The target was a membrane or secreted protein from Membranihabitans, possibly a single domain of it: MIKFKFFSLLITLFFTINIQSMVTAQKLDGAWSLKGSDNHLLLIQDDYFSWTETTDDDKFVNTLGGEMEVDGDELDIEIEFNSGDRYLVGESITTPFTLEGNVLTTRHPQGYDLIWERIPEKDQGLAGVWRISGRKVDGKMNSIGRSPRKTYKLLTPGHFQWIAMNEDTGEFFGTGGGSYTFKNGKYTEHIEFFSRDDSRVGVSLSFDGELKGGDWHHSGKSSKGDPIYEVWSKETEY

Our starting binder was this nanobody, numbered sequentially along the chain: QVQLQESGGGLVQAGGSLRLSCAASGNINIFFRMGWYRQAPGKEREFVAAIRSFDKKNYADSVKGRFTISRDNAKNTVYLQMNSLKPEDTAVYYCASYGGTYWGQGTQVTVSS

Predicted complex (target, then binder):
Amino acid sequence: MIKFKFFSLLITLFFTINIQSMVTAQKLDGAWSLKGSDNHLLLIQDDYFSWTETTDDDKFVNTLGGEMEVDGDELDIEIEFNSGDRYLVGESITTPFTLEGNVLTTRHPQGYDLIWERIPEKDQGLAGVWRISGRKVDGKMNSIGRSPRKTYKLLTPGHFQWIAMNEDTGEFFGTGGGSYTFKNGKYTEHIEFFSRDDSRVGVSLSFDGELKGGDWHHSGKSSKGDPIYEVWSKETEY
Amino acid sequence: QVQLQESGGGLVQAGGSLRLSCAASGNINIFFRMGWYRQAPGKEREFVAAIRSFDKKNYADSVKGRFTISRDNAKNTVYLQMNSLKPEDTAVYYCASYGGTYWGQGTQVTVSS
């Protein structure tokens, strides 16, 4: 009688322990600042990243990025753009990493640790990796397919960066980024770096924005006052 | 210097299968991201399938479940396995770099009723 009750308890406990062995996925999405420096911004969203360096007076220095994948305790990276060296486009890099709360540690290829601190951000419903897929020209909506020159827009919950490149040739055409708000249908960018014209730093640009069927509709006026209407789709949509 | 060459096209009856190959050569490291497009007579070229970093794959809705893209990095070759072919799949099929900079010459696929 006692052995049977003890055996039943042991079976229940053993079954419960076996269920709890599932692996927990790590989440790296967000904006990150290098510890001890305001000059390095790392944006990660939907397995895509950018790393941008600026000077203390907000002049653009360099940006690189591309696709990434978590593989256990390592990050696998394929470079899609590099403003400093076009011939590094297509390179694969593997780096060990740790994530402890809001501190991400990665390994530089030269063998030293990079310690990243999460920049707090509020979800605004627009985070994603976007490509332009349509534009209105002379009142007519035109689809935009993939082309040799493309612009991605990488949005974390509170930061944005556009990147213009040819990922096939490694040509880099430009980037700009900073923080954004999206509230009550108004999308506002605050430019914190701009590779082709550092006089754009500190400018805010506002546009009407709406999510329709998973696409981001973006309208307003250009900096020159011309009307714009653009459709942005998730980078993986065709 | 980058060259893409398609092969494996031909005539097949509806419901049949074909496997297209795209051999890539050249000096640039683009072979990790490649795609297939097709163009039927009198129509615009359309997307068919792509293979990206880490073997991530995309398909046009019209081919999902019937077509499979794959690659062999040792051979610098991308494949398109086409199953359950329909007459509306008749087109010239092109391989291209993912960014659309480099294009092959195309291979004809004809699916008869």

The site was strongly acidic. The target presented E67, E78 and E80 on strands, and D47, E167 and D168 on loops, along with R146 and the terminal Y238. Every structure and verdict you will meet came from calculation, and none from experiment. Each mutant was compared with the parent, the best design up to that point.

## Y98H and G99A

We began in CDR3 with Y98H and G99A, a pair predicted to be deleterious. In the parent, Y98 had hydrogen-bonded to the target's R146, E235 and Y238, while the backbone of G99 bonded to its D168. The mutant could not be placed reliably. A shorter ring might lose reach, and alanine might restrict the loop, but we could not separate those effects.

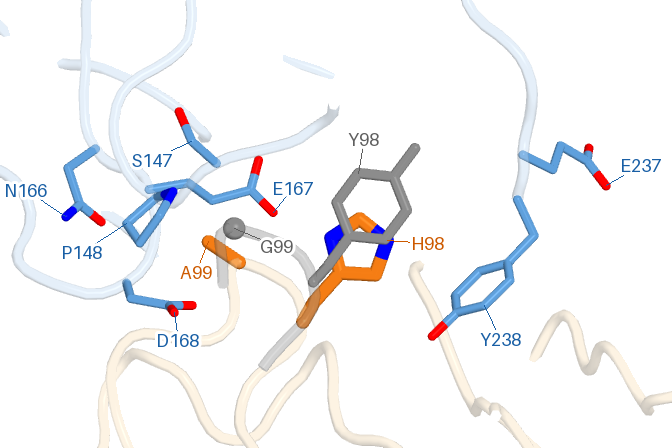
Y98H and G99A near the target's E167, D168 and Y238, with old side chains in gray, new ones in orange and target residues in blue. Each close-up shows one of several predicted models, with close polar atoms joined by dashes; the text counts only contacts that most of the models share.

## R33Y and R52Y

With R33Y in CDR1 and R52Y in CDR2, predicted binding was far weaker. R33 had formed salt bridges with the target's E80, E167 and E235, and R52 with its E67. The calculation found no convincing complex, plausibly because tyrosine offers no positive charge to those glutamates.

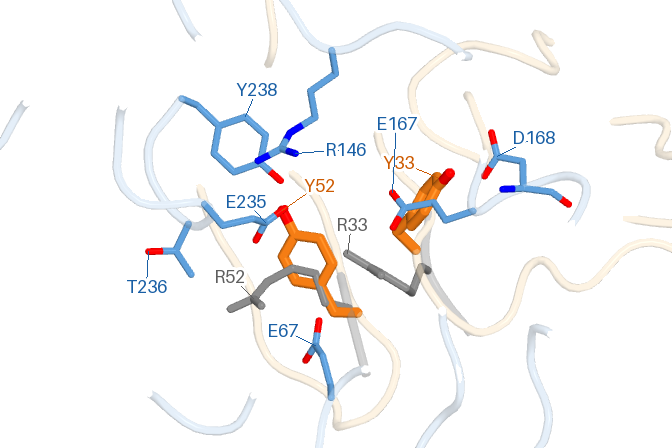
R33Y and R52Y, overlaid on the parent's pose, near the target's E67, E167 and E235.

## Y98H and G100N

Next, Y98H returned with G100N in CDR3, and this mutant was predicted to bind better. Histidine gave up tyrosine's bonds to the target's R146 and E235, kept the one to Y238, and added one to E167. N100 preserved glycine's backbone bond to the target's D168, while also lying against R146 and bonding to its backbone. Elsewhere, the binder's A50 came to rest on Y238.

Neither substitution could take the credit alone, although histidine's presence here cast suspicion on G99A in the earlier pair. We carried both forward as the new parent.

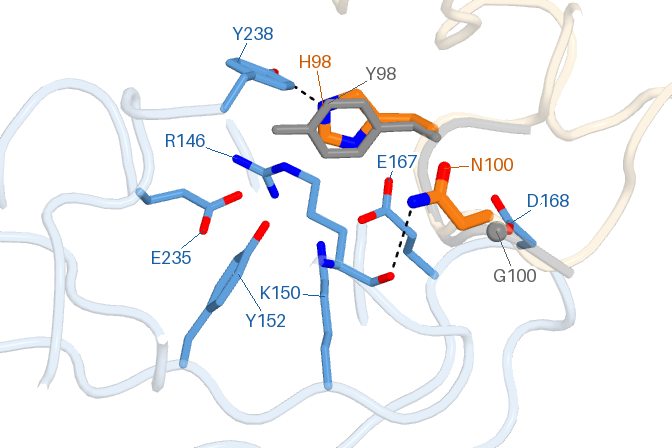
Y98H and G100N among the target's R146, E167, D168 and Y238.

## S53K and G99R

Combining S53K in CDR2 with G99R in CDR3 was strongly disfavored by the calculation. S53 had nestled against the target's E67 and E78, hydrogen-bonding to the latter, and G99 had met D168 through its backbone. No dependable binding mode remained. Positive charge might seem ideal on this surface, but perhaps one or both positions lacked room for a long side chain.

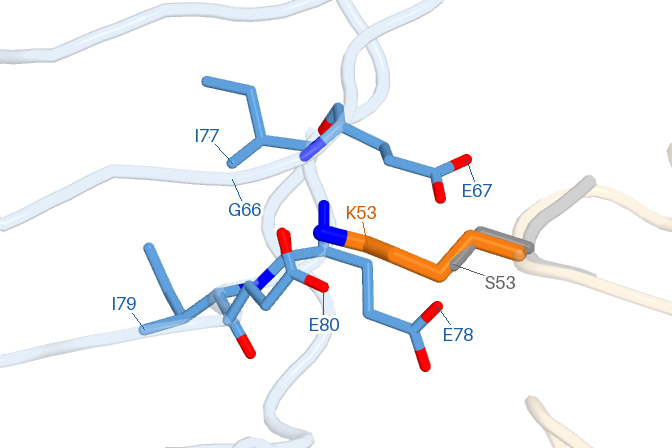
S53K, overlaid on the parent's pose, beside the target's E67 and E78.

## F32D and S53T

F32D in CDR1, together with S53T, was predicted to bind much worse. F32 had only grazed the target's E78, whereas S53 had bonded to it. The mutant's placement was uncertain. Aspartate may have been repelled by that glutamate, or threonine's extra methyl may have disturbed the fit despite the retained hydroxyl.

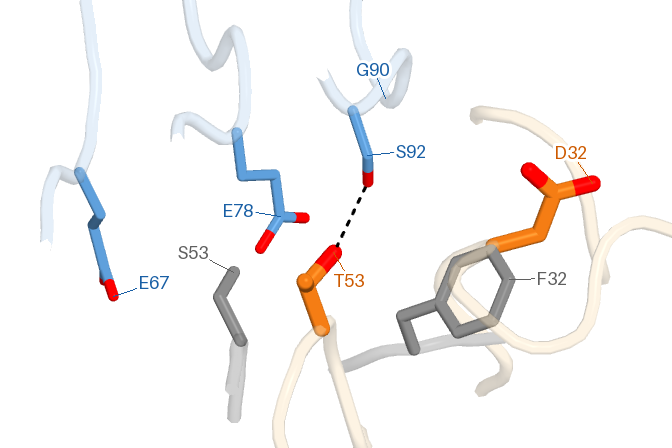
F32D and S53T near the target's E67, E78 and G90.

## Y102H

The single CDR3 substitution Y102H was predicted to be highly deleterious. Tyrosine had leaned on the target's D168, and with histidine there was no trustworthy model of the complex. The larger ring may have covered that loop better, though so modest a contact hardly explained the size of the loss.

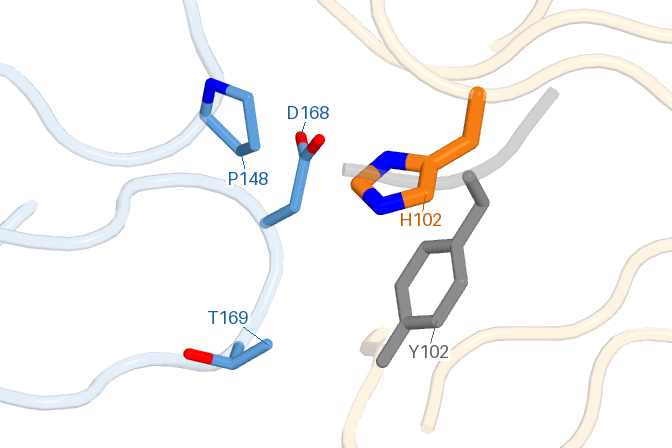
Y102H beside the target's P148, D168 and T169.

## R33M and H98R

Predicted binding fell sharply with R33M and H98R. In this parent, R33 had paired with the target's E67, E80 and E167, and H98 had bonded to E167 and Y238. The mutant found no well-defined position. Methionine cannot form salt bridges, and adding an arginine at 98 did not rescue the design; it may have brought trouble of its own.

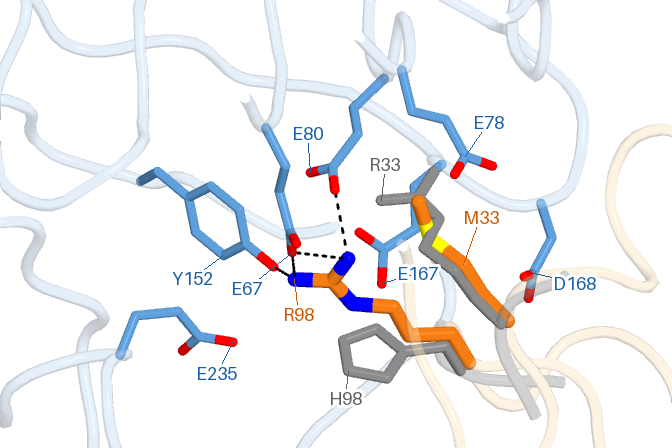
R33M and H98R near the target's E67, E80 and E167.

## R33Y

On its own, R33Y was heavily disfavored by the calculation, with no credible docking. Here we could assign the loss to one position. Arginine's charged tip had joined glutamates on the target's strands to E167 on its loop, and the likely lesson was that a neutral side chain could not do that job.

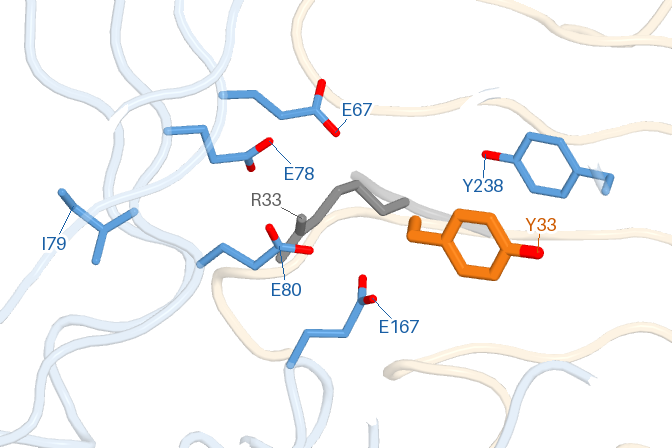
R33Y, overlaid on the parent's pose, facing the target's E67, E80 and E167.

## S53Y and G99S

The mutant carrying S53Y and G99S was predicted to bind far worse. Neither the parent's bond from S53 to the target's E78 nor that from G99 to D168 could be followed, since the new arrangement was unresolved. Tyrosine may have crowded the strand, or serine may have denied CDR3 a shape that glycine allows.

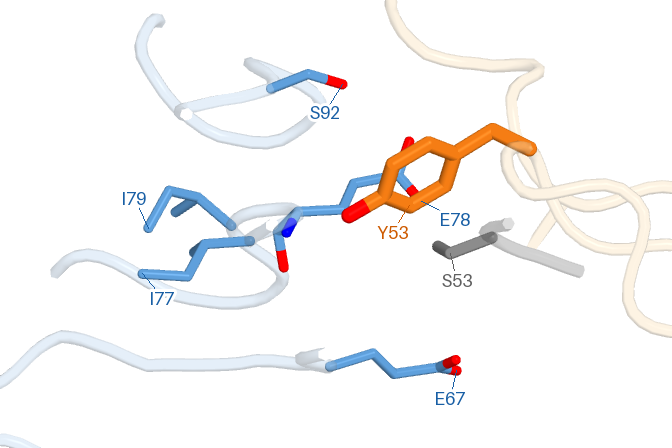
S53Y, overlaid on the parent's pose, near the target's E67, I77 and E78.

## K56R

K56R, in CDR2, was predicted to be beneficial. In the parent, lysine had formed a salt bridge with the target's D47. Arginine kept that bridge, settled against D47, and also reached E67 and the backbone of M68. The charge had not changed, so the gain probably came from the broad guanidinium group, which can serve several acceptors at once. This mutant became the parent.

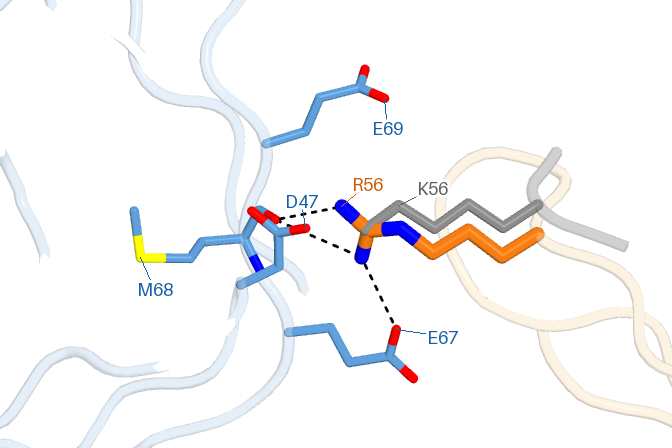
K56R with the target's D47, E67 and M68.

## F32Y

F32Y added just a hydroxyl in CDR1, and predicted binding was much weaker. Phenylalanine had merely brushed the target's E78 and G90, yet the tyrosine mutant could not be positioned with any assurance. The contacts did not explain this result.

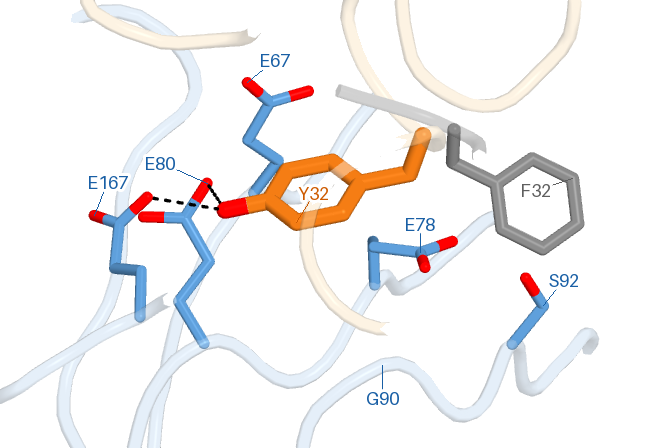
F32Y near the target's E78, G90 and S92.

## N58D and H98S

The calculation strongly disfavored N58D in CDR2 paired with H98S. Both original residues had rested on the target's Y238, with H98 also hydrogen-bonding to it and to E167. No clear complex emerged. Serine was probably too short to replace the ring, while aspartate brought negative charge to an acidic surface; either could have been responsible.

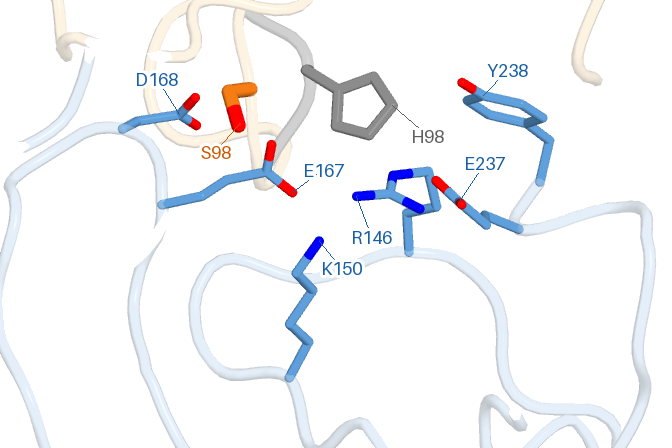
H98S, overlaid on the parent's pose, near the target's E167 and Y238.

## N58D

N58D alone was also predicted to be very deleterious, again leaving the binding mode in doubt. Aspartate is nearly the shape of asparagine, so charge was the natural suspect: the position lay against the target's Y238, with E235 nearby. This substitution was therefore damaging enough without H98S, whose own effect stayed unknown.

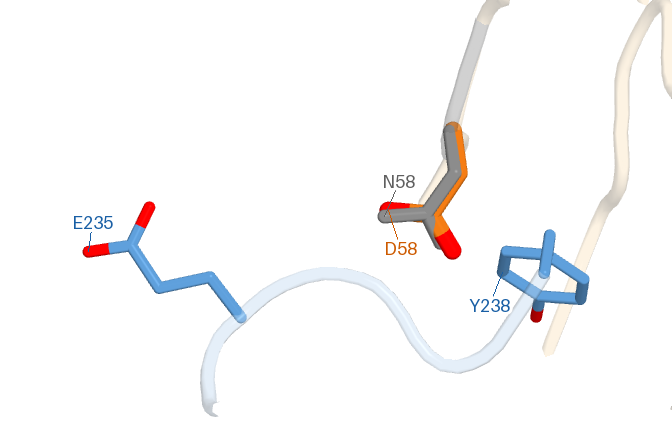
N58D, overlaid on the parent's pose, beside the target's E235 and Y238.

## N100S

With N100S, the nanobody was predicted to bind much worse and had no reliable placement. Asparagine had bonded to the backbone of the target's R146, which serine may have been too short to reach. But glycine had managed without that bond in the starting design, so loop shape might also have mattered, since glycine and asparagine both adopt turn conformations that serine accepts less readily.

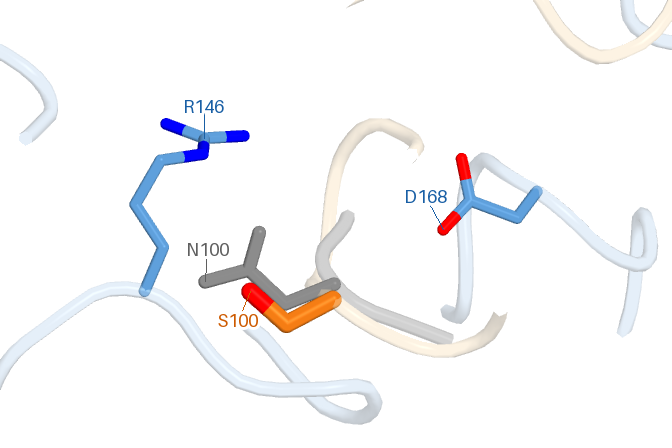
N100S, overlaid on the parent's pose, near the target's R146 and D168.

## S53R and H98T

S53R with H98T made predicted binding far weaker. The parent had used S53 to bond to the target's E78, and H98 to engage E167 and Y238, but the mutant gave no firm geometry for comparison. Arginine may have been too bulky at one position, or threonine too small at the other.

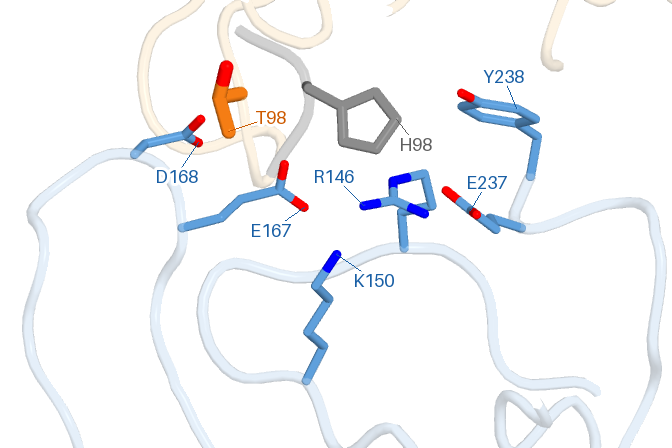
H98T, overlaid on the parent's pose, near the target's E167 and Y238.

## What the predictions favored

The best design carried Y98H, G100N and K56R. It was predicted to bind far better than the start, although its modelled interface was only moderately certain.

Here is its sequence: QVQLQESGGGLVQAGGSLRLSCAASGNINIFFRMGWYRQAPGKEREFVAAIRSFDRKNYADSVKGRFTISRDNAKNTVYLQMNSLKPEDTAVYYCASHGNTYWGQGTQVTVSS

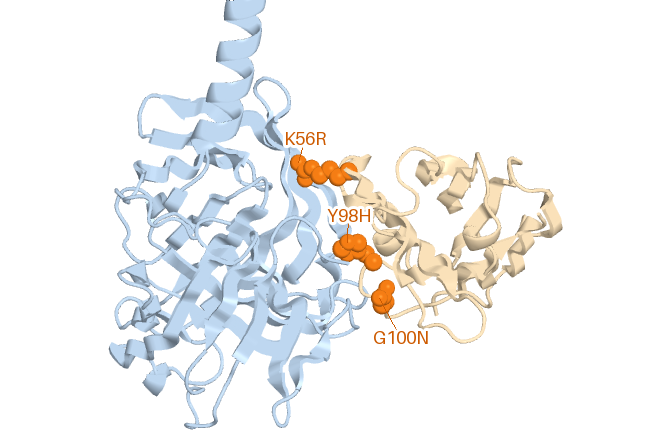
The final complex, with the target in pale blue, the binder in pale orange and the side chains of H98, N100 and R56 as orange spheres.

So what did this target want? The predictions favored well-placed arginines: the binder's R33 among the target's E78, E80 and E167, and R56 across D47, E67 and M68. The binder's R52 also paired with E67, and F54, never varied, covered the neighboring strands.

In CDR3, they favored H98 together with N100, engaging the target's E167, Y238 and R146. The binder's S97, G99, N100, T101 and Y102 gathered around the target's D168, while F47, A50 and a neutral N58 met its Y238.

The calculations argued against tyrosine at binder positions 32 or 33, aspartate at 58, serine at 100 and histidine at 102. They also favored leaving S53 and G99 small, though those positions were only ever changed in pairs of substitutions. Even on this acidic site, extra positive charge was no guarantee of stronger predicted binding.